# Reading an antibody interface on HPr

A histidine that carries a phosphoryl group in HPr proteins is the landmark of this site. The target is an HPr family phosphocarrier protein from Clostridia, and the binder is an antibody Fv.

Target sequence: MVTEKFTVKNEQGLHMRPAGVLSKAAAKYPCEVKLNVGDKQINAKSIMMIIGGCIKCGMEVEVVCNGEQETECLAELKELFLSGFGE

Starting binder: VH: QVQLVQSGAEVKKPGSSVKVSCKASGYTFNDYVMHWVRQAPGQGLEWIGWIAPVYGVAEYNEKFKGKATITADESTNTAYMELSSLRSEDTAVYYCARMDLPGYLAYWGQGTLVTVSS VL: DIQMTQSPSTLSASVGDRVTITCRSSQSLSYFLDDNVLEWYQQKPGKAPKLLIYKASTLQSGVPARFSGSGSGTEFTLTISSLQPDDFATYYCFQDYRYPYTFGQGTKVEVK

Computed backbone of the complex, before any changes:
Amino acid sequence: MVTEKFTVKNEQGLHMRPAGVLSKAAAKYPCEVKLNVGDKQINAKSIMMIIGGCIKCGMEVEVVCNGEQETECLAELKELFLSGFGE
Amino acid sequence: QVQLVQSGAEVKKPGSSVKVSCKASGYTFNDYVMHWVRQAPGQGLEWIGWIAPVYGVAEYNEKFKGKATITADESTNTAYMELSSLRSEDTAVYYCARMDLPGYLAYWGQGTLVTVSS
Amino acid sequence: DIQMTQSPSTLSASVGDRVTITCRSSQSLSYFLDDNVLEWYQQKPGKAPKLLIYKASTLQSGVPARFSGSGSGTEFTLTISSLQPDDFATYYCFQDYRYPYTFGQGTKVEVK
Repeated sequence: MVTEKFTVKNEQGLHMRPAGVLSKAAAKYPCEVKLNVGDKQINAKSIMMIIGGCIKCGMEVEVVCNGEQETECLAELKELFLSGFGE
Repeated sequence: QVQLVQSGAEVKKPGSSVKVSCKASGYTFNDYVMHWVRQAPGQGLEWIGWIAPVYGVAEYNEKFKGKATITADESTNTAYMELSSLRSEDTAVYYCARMDLPGYLAYWGQGTLVTVSS
Repeated sequence: DIQMTQSPSTLSASVGDRVTITCRSSQSLSYFLDDNVLEWYQQKPGKAPKLLIYKASTLQSGVPARFSGSGSGTEFTLTISSLQPDDFATYYCFQDYRYPYTFGQGTKVEVK
């Protein structure tokens, strides 16, 4: 299990398009991928669960990758968070 | 079969409120986001907001913040939109629509005409 | 806000005509190199809108092949290669790239 915390940079948060990028990237890996946001735990492979989390600009998100390829998955997701999902 | 069935037409006086319902069937209600869209008579379409029923969380077009309140009841698979302090400008057909994979609205309710007149 | 401007607002056409409707956005709708966040909807009087095209050019299942979408960035086109009686309707482009999500003002295709 590997984890890291990121602050969301996107002006409109993890809205439809960055949520799609995040879920697509997470779905490439066999490990479990979850987002901890406040008291919510979100399945990062589900775009609907990410959108429903209403993750706004400035919020802290803990990414949790657990299983096969967990380190590679976290590294890719880190790059997405730091780059603002191409926005 | 995905179906969205909305409540019937409403005639309201200025200053009152209305609550429109959208009953969903044929899919797992909590797995999808539900949008609300309006269309004033003879006019185009306008996005109001969406709700994620699983969390009870809604996102709004800023134009409708304070006017519209979007809620959902998971036990009855029903989304609601309440319009407050109704004015004649709020007269429109109001649609619910389920979002499918990012970026499109493939399933729509039949629409609910809300008429605000004295 | 991303403004969506359609042209023309009204179009008179006959069965068999090639119909072209344009949609211009005030900001680019390109999220990735080939992905454009734009849909086209058809609406007939008294009915809910019907999805025709998503991702600017992908035809929705069950939509006739005479419909096609093209364009990228800020300019997009819906084309009906040979207009049929069922195609007299109003057409809307829609972006769900950035909040607030916005529709074009609509293009009414009516019988000549």

All structures and binding effects here come from computation, not measurement. Binder residues are marked HC (heavy chain) or LC (light chain), and unmarked residues belong to the target. Numbering is sequential along each chain.

Initially, the HC covers Met48, Met49, Ile51 and Gly52, while the LC meets Gln12, His15, Arg17 and Val21. Each candidate is made from the running best and compared with it.

## Around Met16 and Arg17

Q: Do HC M99E, LC Y31F and LC V37G improve binding to the target?

A: No, predicted binding is far worse. Originally, HC Met99 lies against Met16 and Met48, LC Tyr31 hydrogen-bonds to the Arg17 and Phe85 backbones, and LC Val37 touches Arg17. The candidate cannot be placed reliably, so harm from the new charge or the missing hydroxyl is only an inference.

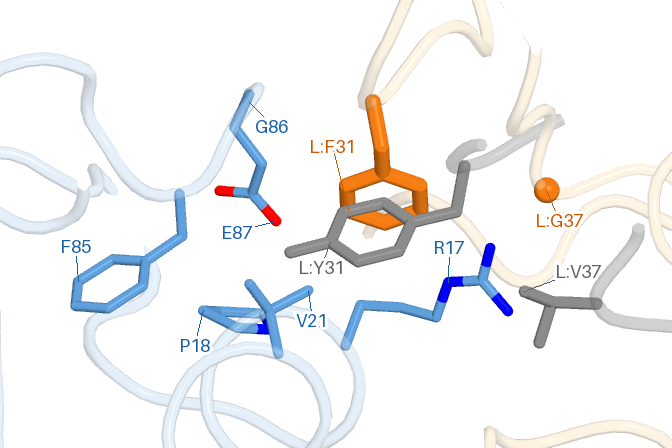
LC Y31F and LC V37G are shown near Arg17 and Phe85, with old side chains gray, new ones orange and target residues blue. Only one of the repeated predictions is pictured each time, with dashes for its possible hydrogen bonds; the text follows the consensus of the predictions, so the two can differ.

Q: Does LC Y101R affect how the binder binds the target?

A: It seems to: predicted binding weakens greatly. The position trades a faint contact with Met16 for one with Ile51. The damage may be indirect, since LC Tyr31 loses Pro18, Val21 and its bond to Phe85.

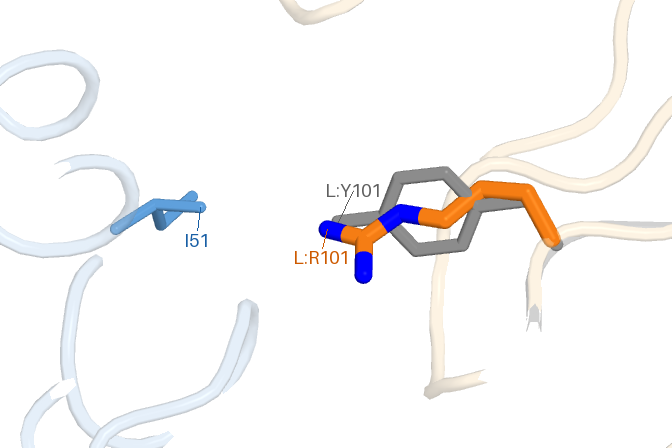
LC Y101R is shown with Ile51, the old binder overlaid on the new pose.

Q: How do HC Y55R, LC Y31R and LC Y101N alter recognition of the target?

A: Predicted recognition worsens sharply. The mutations remove aromatic rings from beside Met49, Arg17 and Met16, respectively. An arginine near Arg17 could be repelled, but no dependable model of the new contacts emerges.

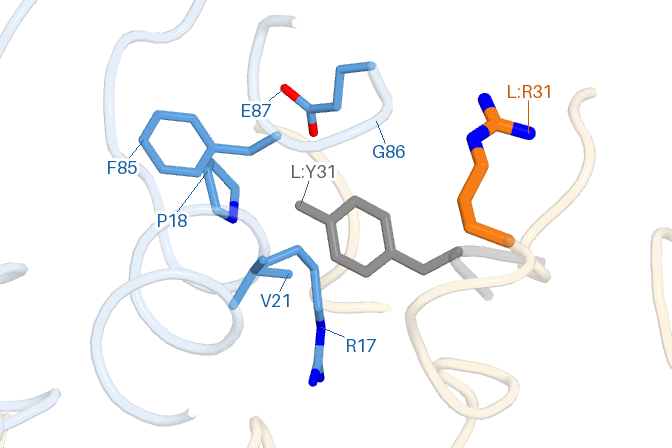
LC Y31R is laid onto the earlier pose near Arg17, Val21 and Glu87.

Q: Will the target be bound less tightly after HC G103L, LC Y99F and LC Y101F?

A: Yes, far less tightly, by prediction. Beforehand, HC Gly103 and LC Tyr101 graze Met16, and LC Tyr99 rests on Gln12 and His15. Leucine might crowd the space near Met16, though the new arrangement is too uncertain to tell.

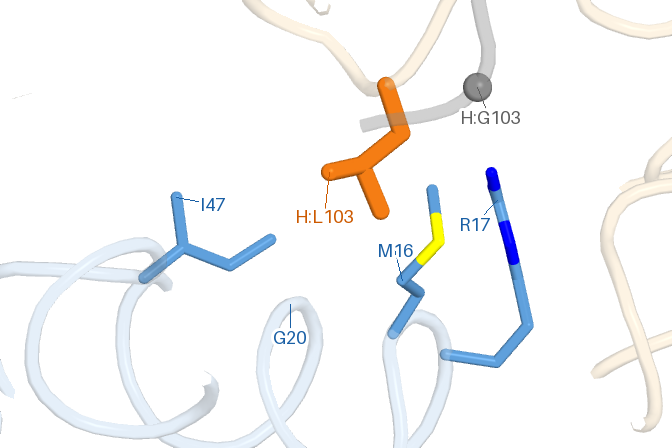
HC G103L is shown with Met16, Arg17, Gly20 and Ile47.

## The Met48 helix and the Arg17 flank

Q: Does the HC V33I candidate lose affinity for the target?

A: No, it gains predicted affinity and becomes the running best. Valine reaches Met48, whereas isoleucine, one carbon larger, also reaches Ile51. The added hydrophobic contact apparently outweighs a lost salt bridge between LC Arg98 and Glu11.

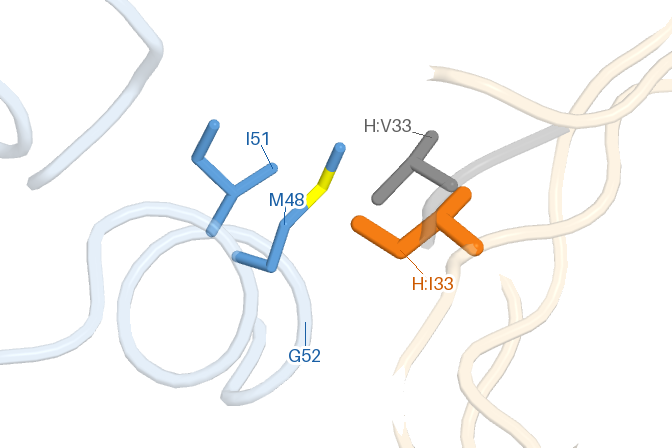
HC V33I is shown beside Met48, Ile51 and Gly52.

Q: Is the LC V37M candidate likely to gain or lose affinity?

A: Likely neither; predicted affinity holds. The side chain exchanges Arg17 for Met16, and the bridge from LC Arg98 to Glu11 returns. This looks like an even trade, and the mutation is not kept.

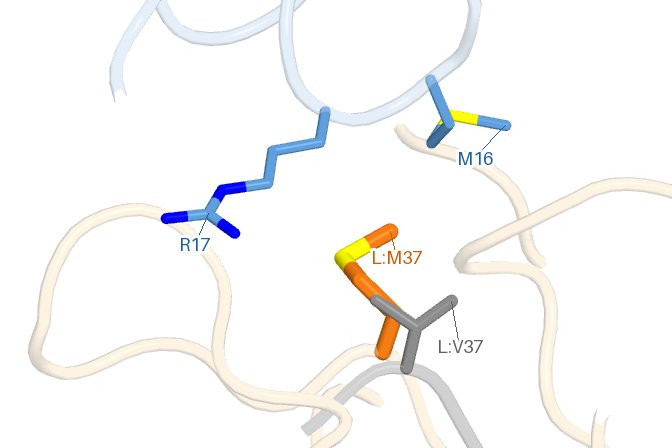
LC V37M is shown beside Met16 and Arg17.

Q: Do HC D31S, HC G103N and LC Y31F improve binding?

A: No, they make predicted binding worse. HC position 31 still skims Met48 and Met49, while HC position 103 gives up its faint Met16 contact. LC Phe31 stays against Arg17 and Val21 but lacks tyrosine's hydrogen bond to the Arg17 backbone, a plausible contributor.

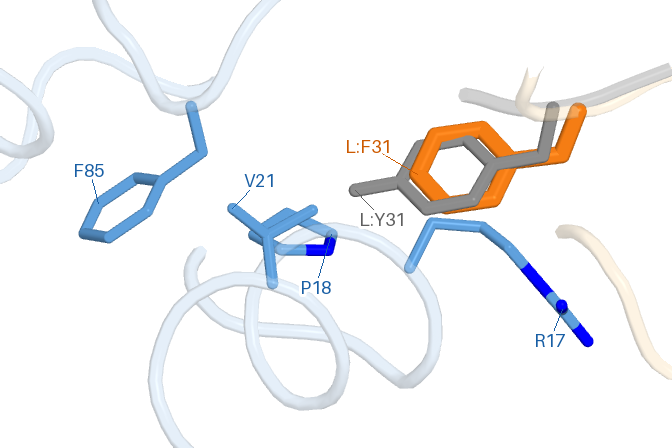
LC Y31F is shown with Arg17, Pro18, Val21 and Phe85.

Q: Do HC Y55F, HC M99E and LC R98Y affect binding?

A: They seem to: modelled binding weakens. HC Phe55 keeps Met49 and Gly52 but loses Ile42 and Gly53. HC position 99 leaves Met48 and sets a carboxylate against nonpolar Met16. A new hydrogen bond from LC Tyr98 to Glu11 apparently cannot compensate.

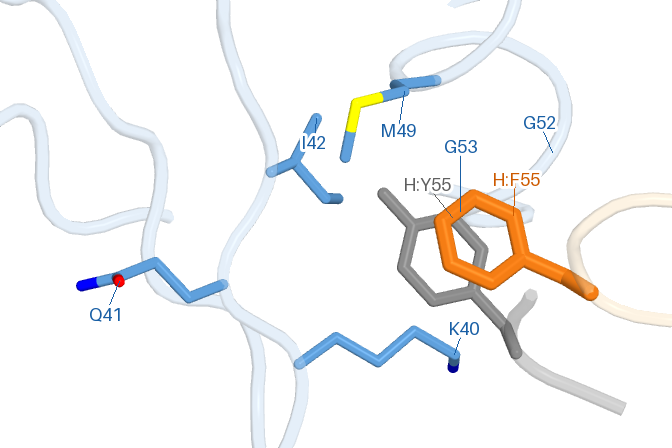
HC Y55F is shown with Ile42, Met49, Gly52 and Gly53.

Q: How do HC I33A, LC Y31F and LC V37A alter recognition?

A: Predicted recognition worsens. HC Ala33 loses Ile51 and hardly reaches Met48. LC Phe31 gains Glu87 but again forfeits the Arg17 backbone bond, while LC Ala37 still touches Arg17. Both the thinner packing and the missing bond may matter.

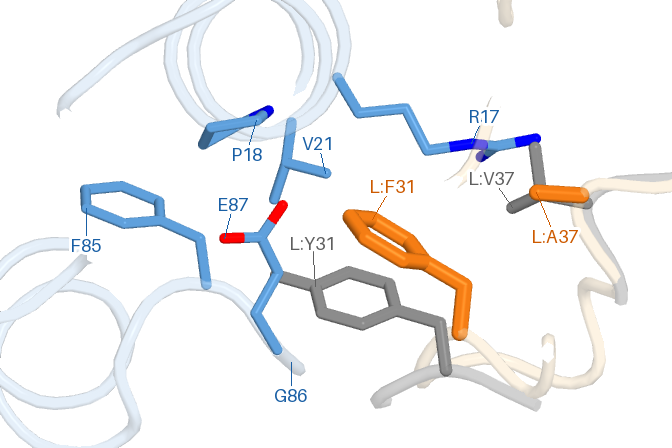
LC Y31F and LC V37A are shown near Arg17 and Glu87, the old binder overlaid on the new pose.

Q: Will the target be bound less tightly after HC D100N, LC Y31S and LC R98N?

A: Yes, much less tightly in the model. HC position 100 remains marginal to Met48, and LC Asn98 gains a hydrogen bond to His15. LC Ser31 still touches Arg17 but loses the backbone bond and Val21, suggesting that a short hydroxyl side chain cannot match tyrosine's reach.

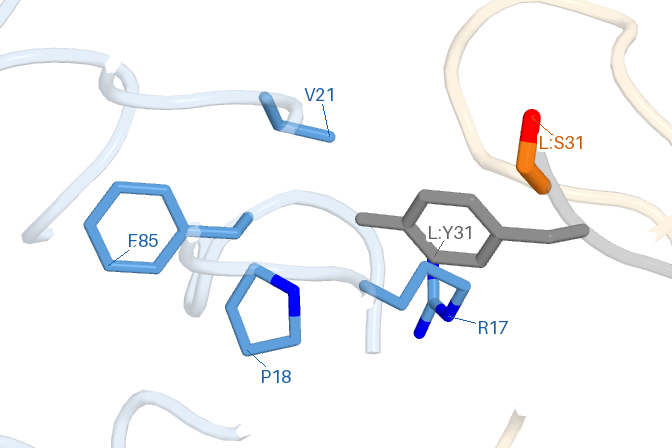
LC Y31S is shown with Arg17, Pro18, Val21 and Phe85.

## The Gly52 surface and the His15 loop

Q: Does the candidate with HC W50F, HC Y55W and LC F32L lose affinity?

A: No, it gains predicted affinity, and all three mutations join the running best. HC Trp55 keeps tyrosine's contacts and adds Lys40; its broad ring probably suits the backbone exposed at Gly52 and Gly53. HC Phe50 retains Ile51 and Cys54 but leaves Gly52, which HC Ile33 now meets. LC Leu32 only brushes Val21 and Lys24. No single mutation can be credited.

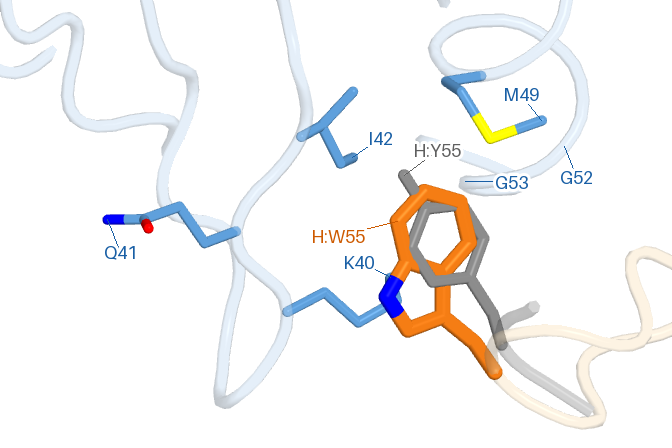
HC Y55W is shown with Lys40, Ile42, Met49, Gly52 and Gly53.

Q: Is the candidate with HC I33L, LC D96N and LC Y97S likely to gain or lose affinity?

A: It is predicted to gain affinity and becomes the running best. HC Leu33 keeps Met48, Ile51 and Gly52, and LC Asn96 keeps Met16. LC Ser97 preserves the backbone bond to His15 but loses Arg17. LC Tyr31 gains Glu87, while LC Arg98 nears the similarly charged Arg17. These contacts do not clearly explain the gain.

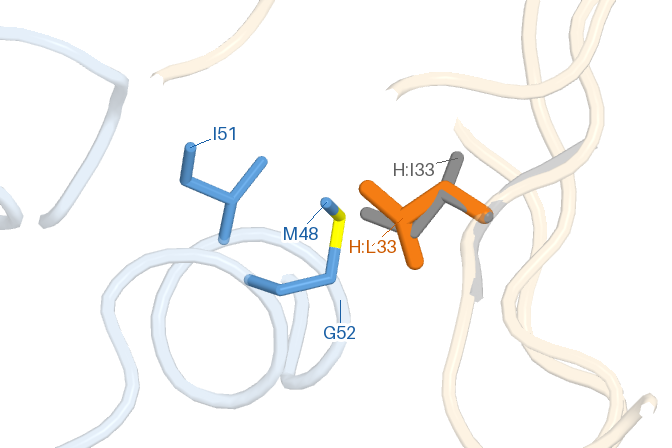
HC I33L is shown beside Met48, Ile51 and Gly52.

Q: Do HC L33V, HC W55G and LC S97L improve binding?

A: No, they make computed binding worse. HC Val33 loses Ile51 and Gly52, HC Gly55 makes no lasting contact, and LC Leu97 loses the His15 bond. The binder shifts, perhaps because so much packing around Gly52 is gone.

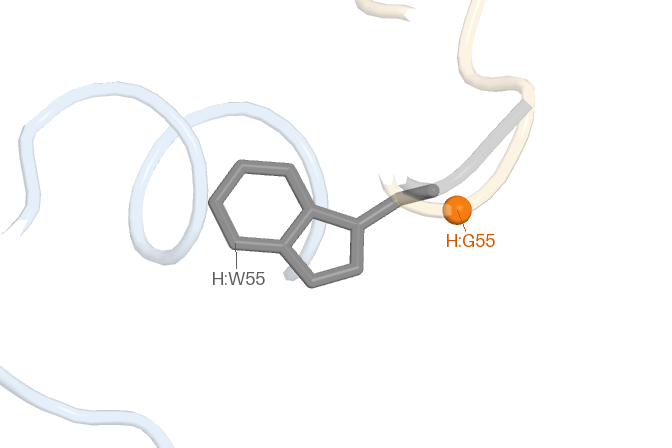
HC W55G is shown with the old binder overlaid on the new pose and no target residue close enough to draw.

Q: Does LC S97N affect how the binder binds the target?

A: It doesn't appear to: predicted binding is about the same, so serine stays. Asparagine keeps the His15 bond and adds a hydrogen bond and packing with Arg17. Meanwhile, LC Arg98 escapes Arg17's like charge but loses its Glu87 salt bridge, so the effects may cancel.

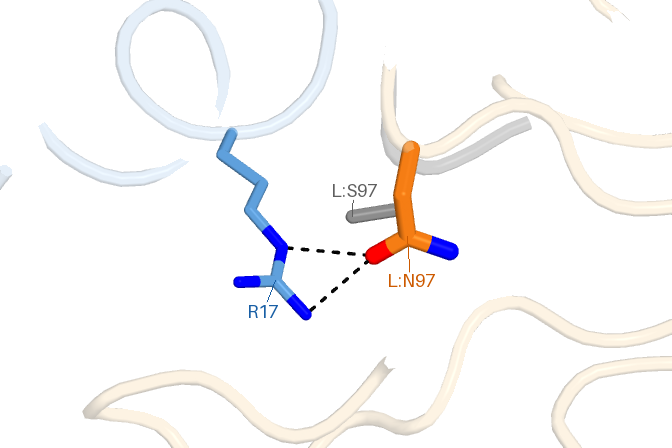
LC S97N is shown beside Arg17.

Q: How do HC F50Q, LC S97N and LC R98I alter recognition?

A: Predicted recognition worsens greatly. HC Gln50 loses Cys54 and scarcely meets Ile51, and LC Ile98 cannot form arginine's salt bridges to Glu11 and Glu87. LC Asn97 keeps the His15 bond and is neutral alone, so the other mutations are likelier causes.

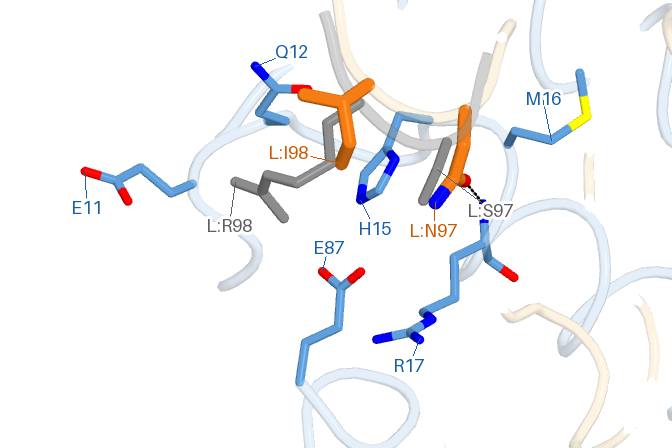
LC R98I and LC S97N are shown with Glu11, His15, Arg17 and Glu87.

Q: Will the target be bound less tightly after HC W55G, HC M99E and LC N96D?

A: Yes, it is predicted to be bound far less tightly. Glycine gives up all of HC Trp55's packing, HC Glu99 loses Met48 and only grazes Met16, and the binder shifts. LC Asp96 gains a salt bridge and backbone bond to Arg17, seemingly too little to replace the nonpolar contact.

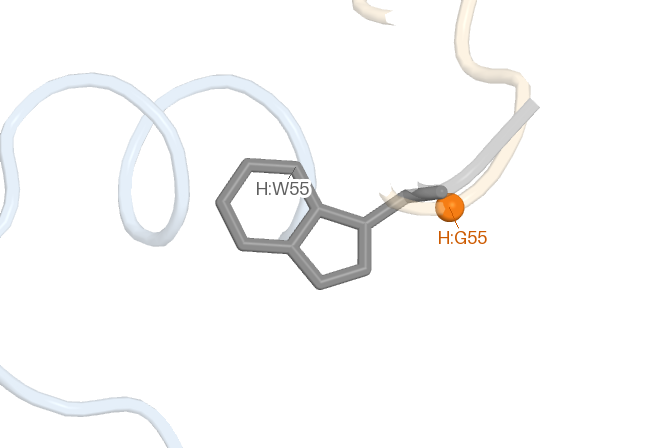
HC W55G is shown with the old binder laid onto the new pose and no target residue within drawing range.

Q: Does the candidate with HC Y32T, LC S97R and LC Y99L lose affinity?

A: Yes, much predicted affinity is lost. HC position 32 stays marginal to Met48. LC Arg97 trades the His15 bond for a Glu87 salt bridge, and LC Leu99 keeps its backbone bond to Gln12 without tyrosine's packing on Gln12 and His15. A looser hold on this loop may contribute, as may HC contacts lost at Gly52 and Cys54.

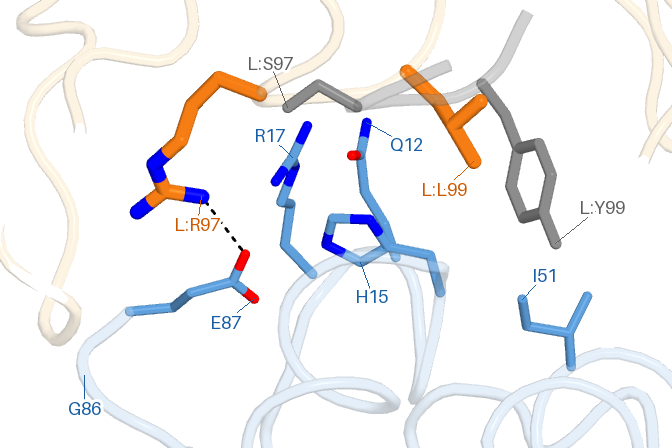
LC Y99L and LC S97R are shown near Gln12, His15 and Glu87, the old binder overlaid on the new pose.

## The whole interface

The overall best carries HC V33L, W50F and Y55W with LC F32L, D96N and Y97S. It is predicted to bind far better than the start, and its interface is modelled with confidence.

Final binder: VH: QVQLVQSGAEVKKPGSSVKVSCKASGYTFNDYLMHWVRQAPGQGLEWIGFIAPVWGVAEYNEKFKGKATITADESTNTAYMELSSLRSEDTAVYYCARMDLPGYLAYWGQGTLVTVSS VL: DIQMTQSPSTLSASVGDRVTITCRSSQSLSYLLDDNVLEWYQQKPGKAPKLLIYKASTLQSGVPARFSGSGSGTEFTLTISSLQPDDFATYYCFQNSRYPYTFGQGTKVEVK

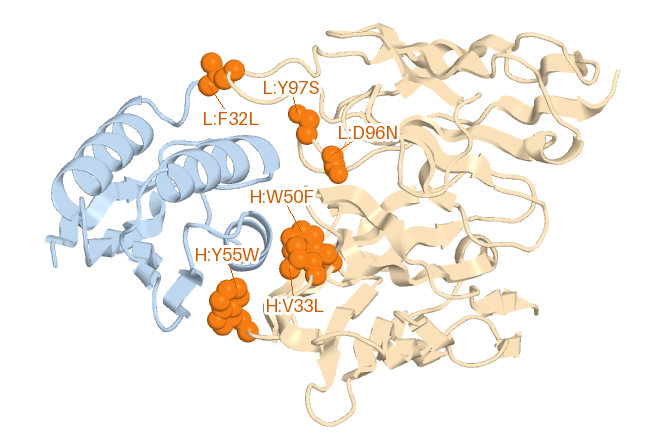
The final complex shows the target in pale blue, the binder in pale orange and the changed side chains as orange spheres.

On the HC, the predictions favor hydrophobic cover from Met48 to Cys54: leucine or isoleucine at 33, an aromatic ring at 50, tryptophan at 55, and methionine at 99 against Met16 and Met48. Only HC V33I shows a gain in isolation.

On the LC, they favor Tyr31 for its ring and hydroxyl, serine or asparagine at 97 with the backbone bond to His15 intact, Arg98 near Glu11 and Glu87, and Tyr99 against Gln12 and His15.

They disfavor arginine at LC 101 and, judging from combined mutations, small side chains at HC 33 or 55, glutamine at HC 50, glutamate at HC 99 and replacement of LC Tyr31. In these models, new polar contacts repeatedly fail to make up for lost hydrophobic packing.